# Reading a nanobody interface on a PadR family regulator

The surface this nanobody covers is a stretch of β-strands, with neighbouring loops and one side of a helix, where tyrosines and aliphatic side chains lie among acidic groups. It belongs to a PadR family transcriptional regulator from Eubacteriales. All structures and binding outcomes here are computed, not measured in the lab.

Target sequence: MANRSNFYKLEMLILSILKKEDCYGYQITKSIKERSKGVISVGDGTMYNILYKMMDEGFVSSYDKIVGRKVRVYYHLEESGRKYLDEL

Starting nanobody: QVQLVESGGGLVQPGGSLRLSCAASGFTFRHHSMNWVRQPPGKGLEWVSGINTGGTIKTYADSVEGRFTIIRDNDKKMVYLQMTSLKTEDTAVYYCARYNKFSEDATLAHEGQGTQVTVSS

Here is the predicted structure of the unmutated complex.
Amino acid sequence: MANRSNFYKLEMLILSILKKEDCYGYQITKSIKERSKGVISVGDGTMYNILYKMMDEGFVSSYDKIVGRKVRVYYHLEESGRKYLDEL
Amino acid sequence: QVQLVESGGGLVQPGGSLRLSCAASGFTFRHHSMNWVRQPPGKGLEWVSGINTGGTIKTYADSVEGRFTIIRDNDKKMVYLQMTSLKTEDTAVYYCARYNKFSEDATLAHEGQGTQVTVSS
């Protein structure tokens, strides 16, 4: 179905974004919107569900970056995720 | 109910070693990056070390880098802090911590009573 095809496109897009550099949630959302020329706008809930699924699969991990008193949660492409992305 | 239970503290001489443990329950542990923070006597909390959800990225405060190692075990829902070359200035109550919300102003929170580390000659 179209929803399933769109899910794989989002998963691949997120992995491609993280392949270039580690990103926090806002940066990922912004990059999706930019690369889709505004056609794809992903809600926080949907994005985090995809990220959590990829964390369960070992493709992505997250870490905290402490800047002064603020905490940003960054996402990182793991080697298994990079291999998965390269095989697509 | 979120619980973080720290253990492994004690009295040790300068140059000594300790391994702290943190048992986690009440949340999806593997979805959270984990941190150690400490509170020296009469002072506020300071961040010590952090580890990503997969255990492949570890970060340290300048004051402990090279001496402390953070470790996690997602199957056992445990976080550890291996401390070596301890100094008197490492004396503090140590807590494991996780972030308390998904927002731009998220802060680290601790839930447990902590474990006392005392480095004294």

Residues are numbered sequentially along each chain, without an antibody numbering scheme.

## The helix face and the adjoining strand

Round 1. Would the binder bind better or worse after H31→T/Y99→K?

Prediction: Worse, apparently. In the starting design, binder H31 rests against target Y52 and hydrogen-bonds to target D56, both on the helix, while binder Y99 meets target V73. The variant has no reliable placement. Losing either ring could be responsible, and neither change is kept.

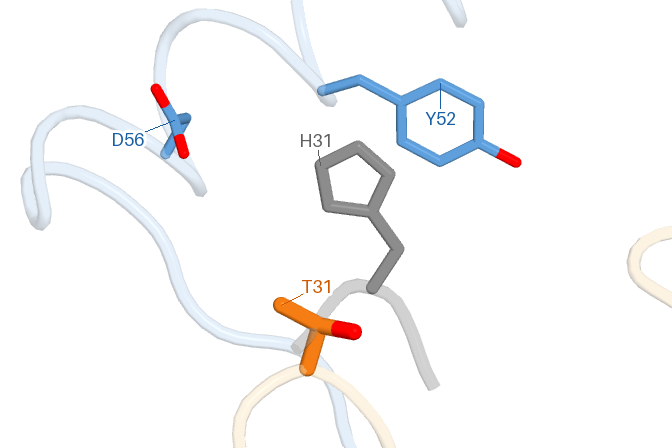
H31→T beside target Y52 and D56, with the old side chain gray, the new one orange and target residues blue. Dashes in these pictures mark polar contacts in a single prediction; a bond that most other predictions lack is treated as absent in the text.

Round 2. Should H31→S/G54→P be considered a gain-of-binding variant?

Prediction: No, it loses binding relative to the start. Serine cannot offer target Y52 the broad surface of histidine, and proline restricts the backbone where binder G54 only grazes target S61. Either could hurt, but the modelled complex is too uncertain to show how.

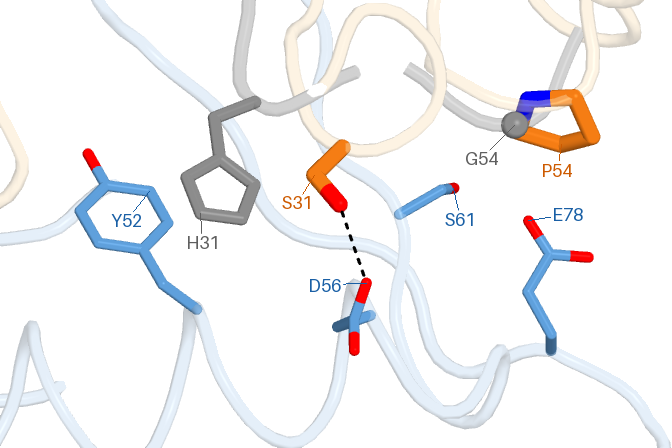
H31→S/G54→P with target Y52, D56, S61 and E78.

Round 3. Is the H31→F variant worse at binding than the starting design?

Prediction: Yes, it is worse. Phenylalanine keeps an aromatic ring but has no nitrogen to hydrogen-bond with target D56. No dependable pose emerges, yet this lone change suggests that a ring is not enough, and that histidine's polarity or smaller size matters.

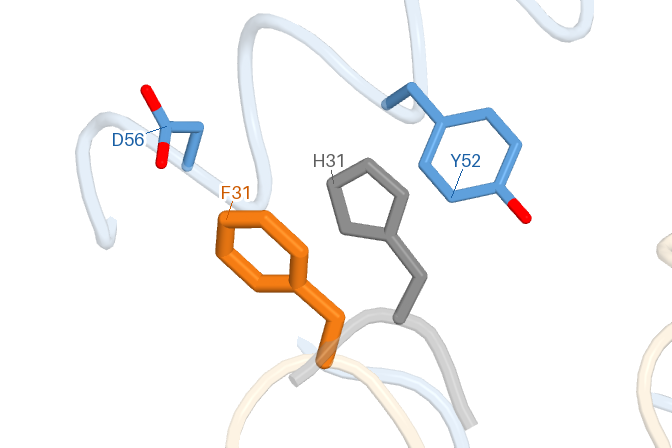
H31→F beside target Y52 and D56.

Round 4. Is S33→K affinity-enhancing, affinity-reducing or neutral?

Prediction: Strongly affinity-reducing. Binder S33 fits against target Y63 and hydrogen-bonds to target D64. A lysine near an aspartate may look attractive, but the variant cannot be placed with confidence. Its long side chain probably lacks room against the strand.

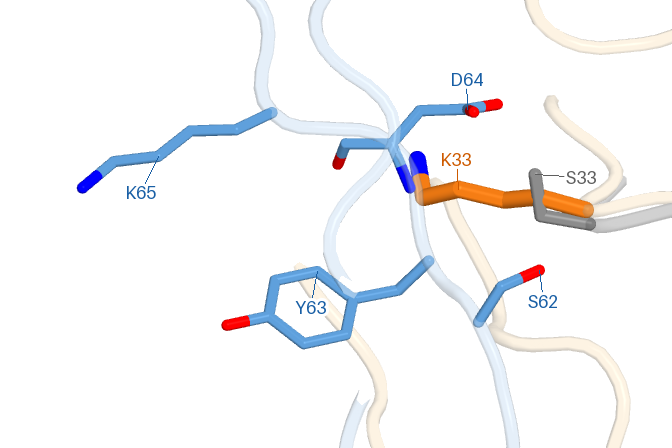
S33→K laid onto the earlier design's pose, with target S62, Y63, D64 and K65.

Round 5. Which better describes T53→V/F102→L: a stronger binder than the start, or a weaker one?

Prediction: A much weaker one. Binder T53 pairs backbone to backbone with target S62 and also hydrogen-bonds to that backbone through its hydroxyl, which valine lacks. Leucine, meanwhile, removes the ring that binder F102 lays against target Y52. The new pose is uncertain, and the two effects cannot be separated.

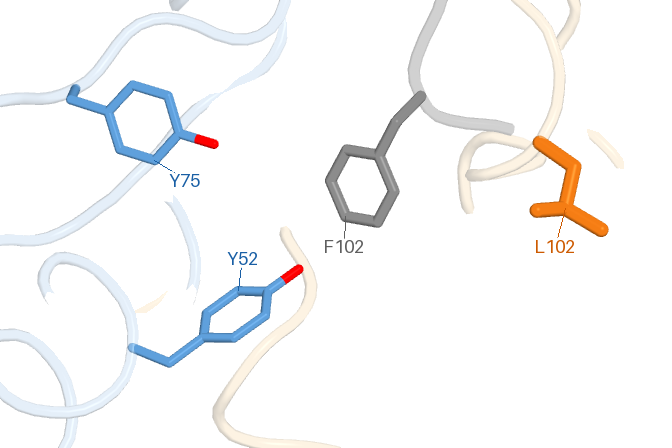
F102→L laid onto the earlier design's pose, with target Y52 and Y75.

## The strand ends and their loops

Round 6. Would the binder bind better or worse after G54→A/K101→P?

Prediction: Far better. Where glycine only brushes target S61, binder A54 reaches target E78, offering a methyl group for packing. Binder position 101 has no stable contact before or after, so any benefit from proline may come from stiffening its loop. Neither change can take sole credit, and both enter the best design so far.

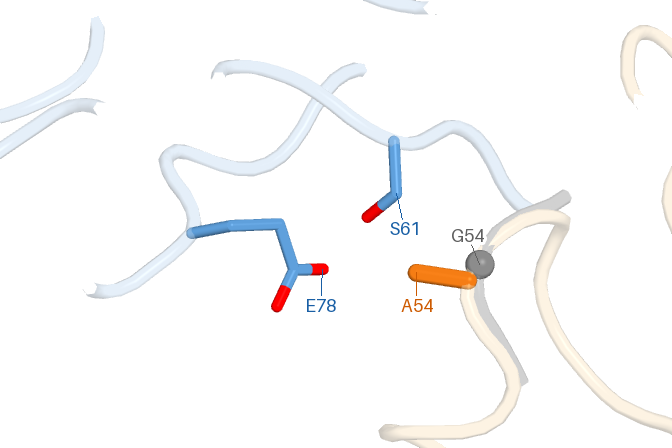
G54→A beside target S61 and E78.

Round 7. Should A54→E/A106→L be considered a gain-of-binding variant?

Prediction: No, binding is about the same. Binder E54 touches target S61 as well as E78. At binder position 106, the backbone hydrogen bond moves from target R69 to V71, and leucine also leans on that valine. The added packing may be offset by bringing two glutamates together. Both alanines stay.

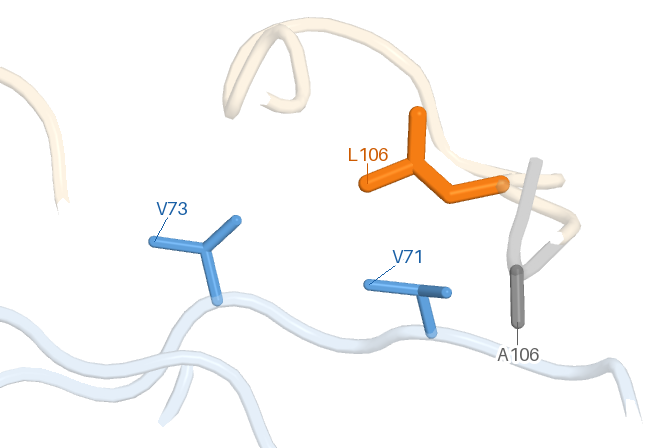
A106→L with target V71 and V73, the old binder laid onto the new pose.

## Across the helix and the sheet

Round 8. Is H31→A/I57→Q worse at binding than the best design so far?

Prediction: Yes, far worse. Binder A31 touches target Y48 and Y52 but cannot hydrogen-bond to target D56. Binder I57 covers target Y63 and H76, whereas the polar glutamine only skims Y63.

The pose shifts, breaking the salt bridge from binder R30 to target D56 and hydrogen bonds from binder N52 and T53 to the strand. New contacts by binder P101 and F102 apparently do not compensate.

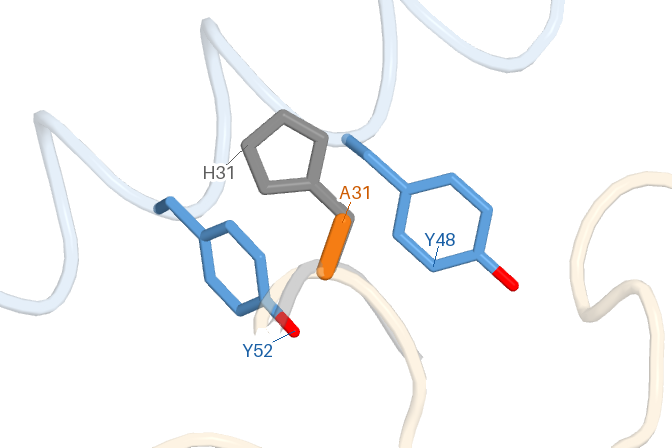
H31→A with target Y48 and Y52, the old binder laid onto the new pose.

Round 9. How should H31→L/N52→V be classified: affinity-enhancing, affinity-reducing or neutral?

Prediction: Affinity-reducing, by a wide margin. Binder H31 hydrogen-bonds to target D56, and binder N52 to target S61 and E78. Hydrocarbon side chains can make none of these bonds, which plausibly explains why no convincing pose appears.

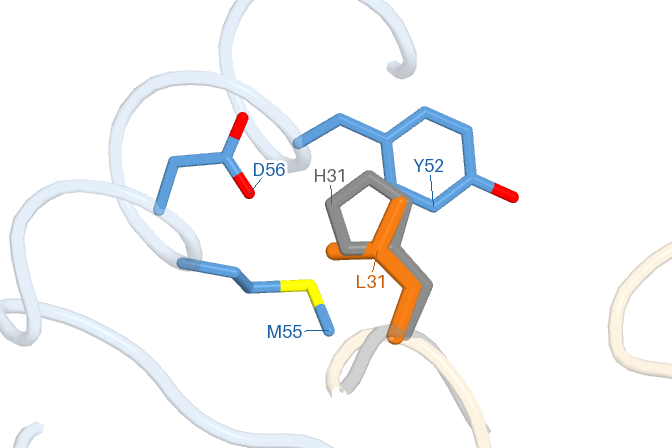
H31→L laid onto the earlier design's pose, with target Y52, M55 and D56.

Round 10. Does Y99→D make a stronger binder than the best design so far, or a weaker one?

Prediction: A far weaker one. Binder Y99 now spreads across target D64, I66 and V71. With aspartate, the nanobody adopts a different pose, in which that residue hardly reaches target Y48. Lost packing is a likely cause, perhaps compounded by repulsion from target D64.

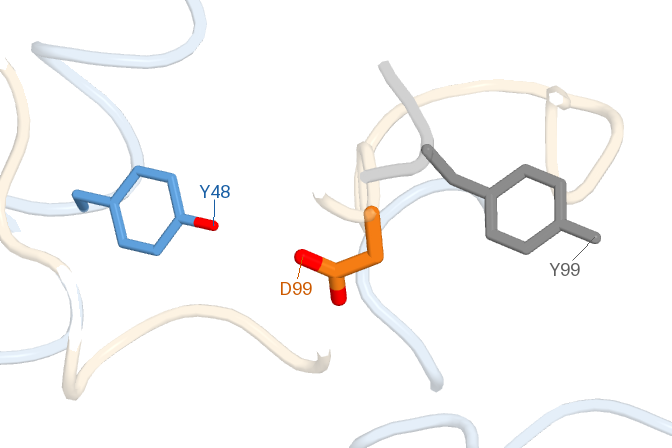
Y99→D with target Y48, the old binder laid onto the new pose.

## The binder's long third loop

Round 11. Would the binder bind better or worse after F102→R?

Prediction: Better. Although binder F102 touches target Y52 in the starting design, it has no lasting contact by this stage, and arginine makes none either. The contacts do not explain the result. R102 joins A54 and P101 in the best design so far.

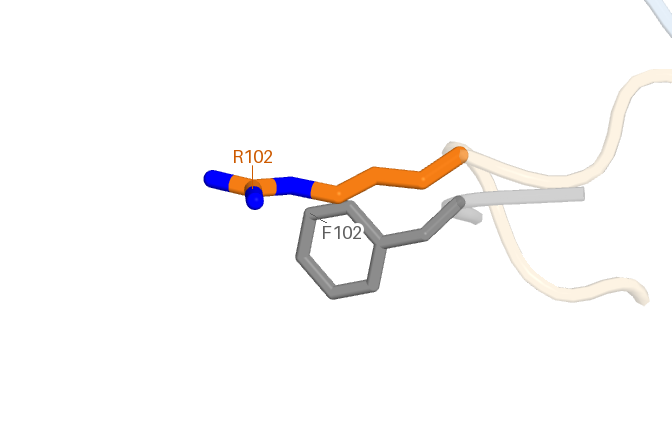
F102→R, with no target residue close enough to be drawn.

## The face of the sheet and its margins

Round 12. Should N52→L/T53→S be considered a gain-of-binding variant?

Prediction: No, it loses a great deal of binding. Leucine resembles asparagine in shape but cannot reproduce its hydrogen bonds to target S61 and E78. Serine keeps threonine's hydroxyl but drops a methyl that may help seat it against target S62. The pose is unresolved. As in round 9, binder N52 is a suspect, though it never changes alone.

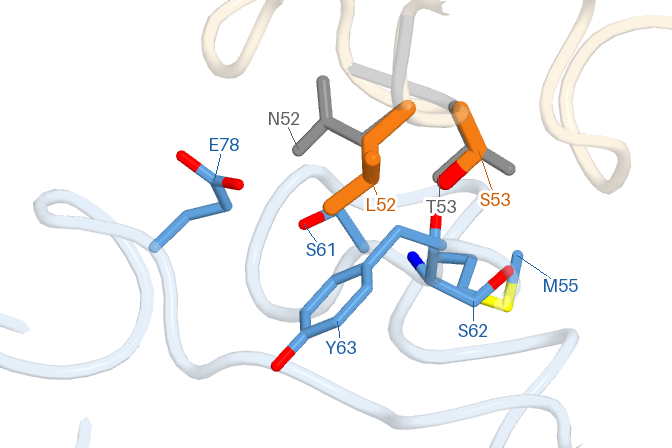
N52→L/T53→S laid onto the earlier design's pose, with target M55, S61, S62, Y63 and E78.

Round 13. Is I57→Y worse at binding than the best design so far?

Prediction: Yes, it is worse. Tyrosine keeps contact with target Y63 but loses target H76. Binder N52 gives up its hydrogen bonds to target S61 and E78, and binder A54 leaves E78. Binder P101 and S103 find new partners, but the larger ring seems to unseat more useful interactions nearby.

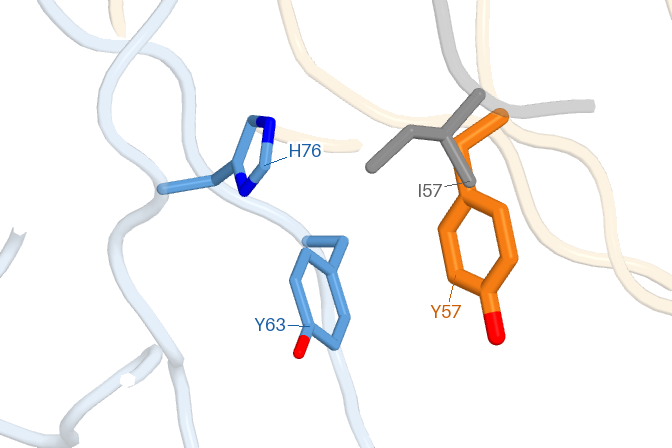
I57→Y beside target Y63 and H76.

Round 14. Is S33→A/E104→P affinity-enhancing, affinity-reducing or neutral?

Prediction: Affinity-enhancing. Binder A33 still nestles against target Y63, although the hydrogen bond to target D64 is gone. Taken with the lysine of round 4, this suggests that small size matters more here than that bond. Binder position 104 has no persistent contact just before or after the change, so proline may act through loop shape. Either change could supply the gain, and both are carried forward.

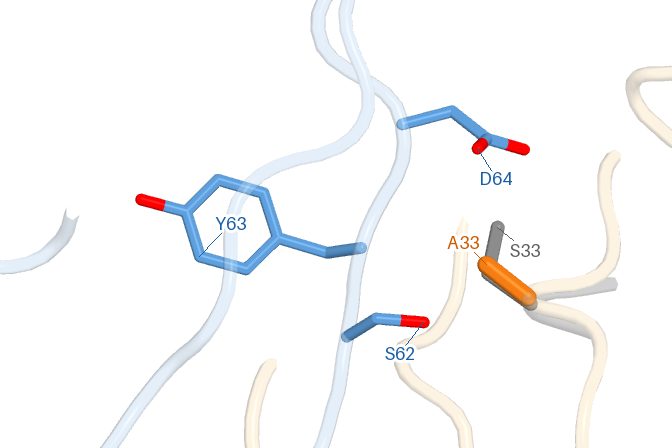
S33→A beside target S62, Y63 and D64.

Round 15. Which better describes T56→L/Y99→G: a stronger binder than the best design so far, or a weaker one?

Prediction: A weaker one. Binder T56 touches and hydrogen-bonds to target E78, while leucine finds no regular partner. Binder G99 gains a backbone hydrogen bond to target D64 but lacks the ring that covers target V71 and V73.

Binder N52 also loses its hydrogen bonds, and binder A54 its contact with target E78. Together these losses seem to outweigh new contacts from binder P101 and R102 around target Y48.

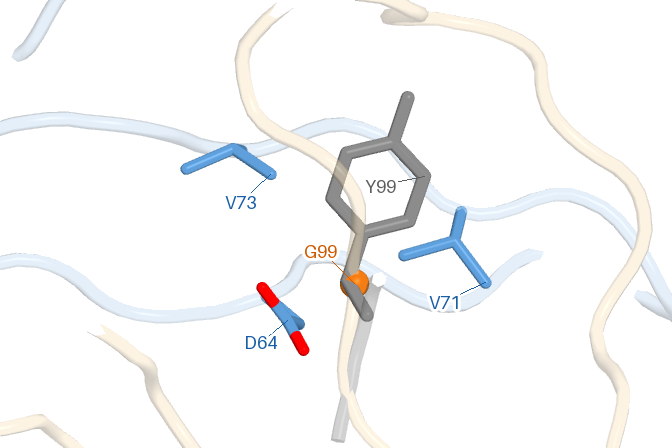
Y99→G beside target D64, V71 and V73.

## The acidic residues on either flank

Round 16. Would the binder bind better or worse after H31→S/T56→K?

Prediction: Far worse, apparently. Binder S31 still hydrogen-bonds to target D56, and binder K56 forms a salt bridge with target E78. However, histidine's packing against the helix disappears, along with binder R30's salt bridge to target D56 and binder A54's contact with target E78. One new charge pair appears to be a poor trade for these, and neither change is kept.

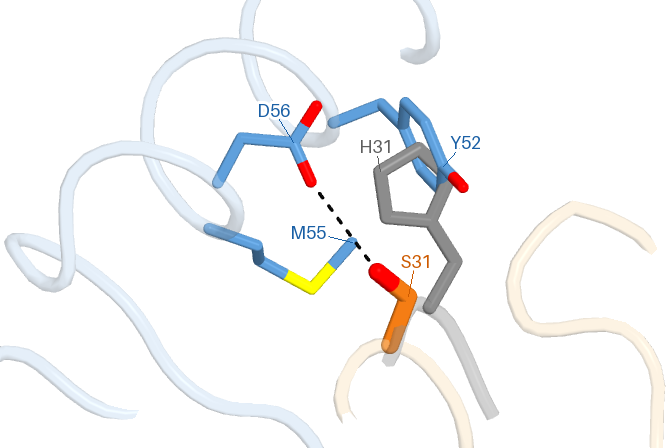
H31→S beside target Y52, M55 and D56.

## The whole interface

The best design overall comes from round 14 and carries S33→A/G54→A/K101→P/F102→R/E104→P. It is predicted to bind far better than the start, with a confidently modelled interface.

Final nanobody: QVQLVESGGGLVQPGGSLRLSCAASGFTFRHHAMNWVRQPPGKGLEWVSGINTAGTIKTYADSVEGRFTIIRDNDKKMVYLQMTSLKTEDTAVYYCARYNPRSPDATLAHEGQGTQVTVSS

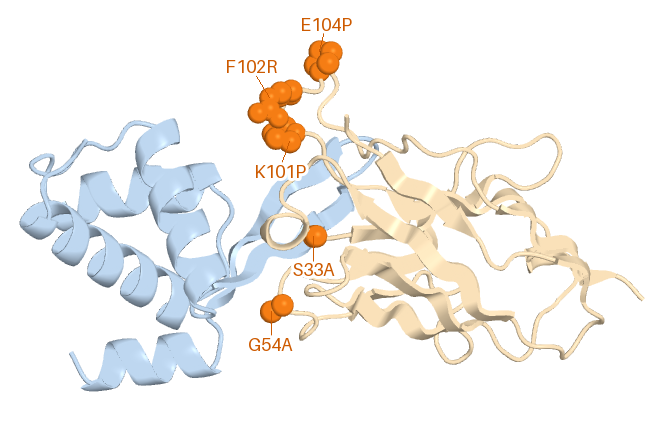
The final complex, with the target pale blue, the binder pale orange and side chains that differ from the start as orange spheres.

What does this target want from a binder? At the helix, the predictions favor binder H31, which combines packing against target Y52 with a hydrogen bond to target D56, supported by the salt bridge from binder R30. Around target S61, S62 and E78, they favor the compact polar side chains of binder N52, T53 and T56, although the evidence comes from paired changes. Beside these, alanine suits binder position 54, and glutamate appears tolerated alongside L106.

On the sheet, they favor a small residue at binder position 33, isoleucine at 57 against target Y63 and H76, and a broad ring at 99 over target V71 and V73. Binder N35, W47, L108 and the backbone of A106 complete the modelled interface. Binder P101, R102 and P104 accompany predicted gains without stable contacts of their own.

The predictions argue against replacing binder H31, adding bulk at 33 or 57, stripping the ring from 99, or exchanging the polar side chains at 52, 53 and 56 for hydrocarbons. They also disfavor new contacts that come at the expense of the existing network around target D56 and E78.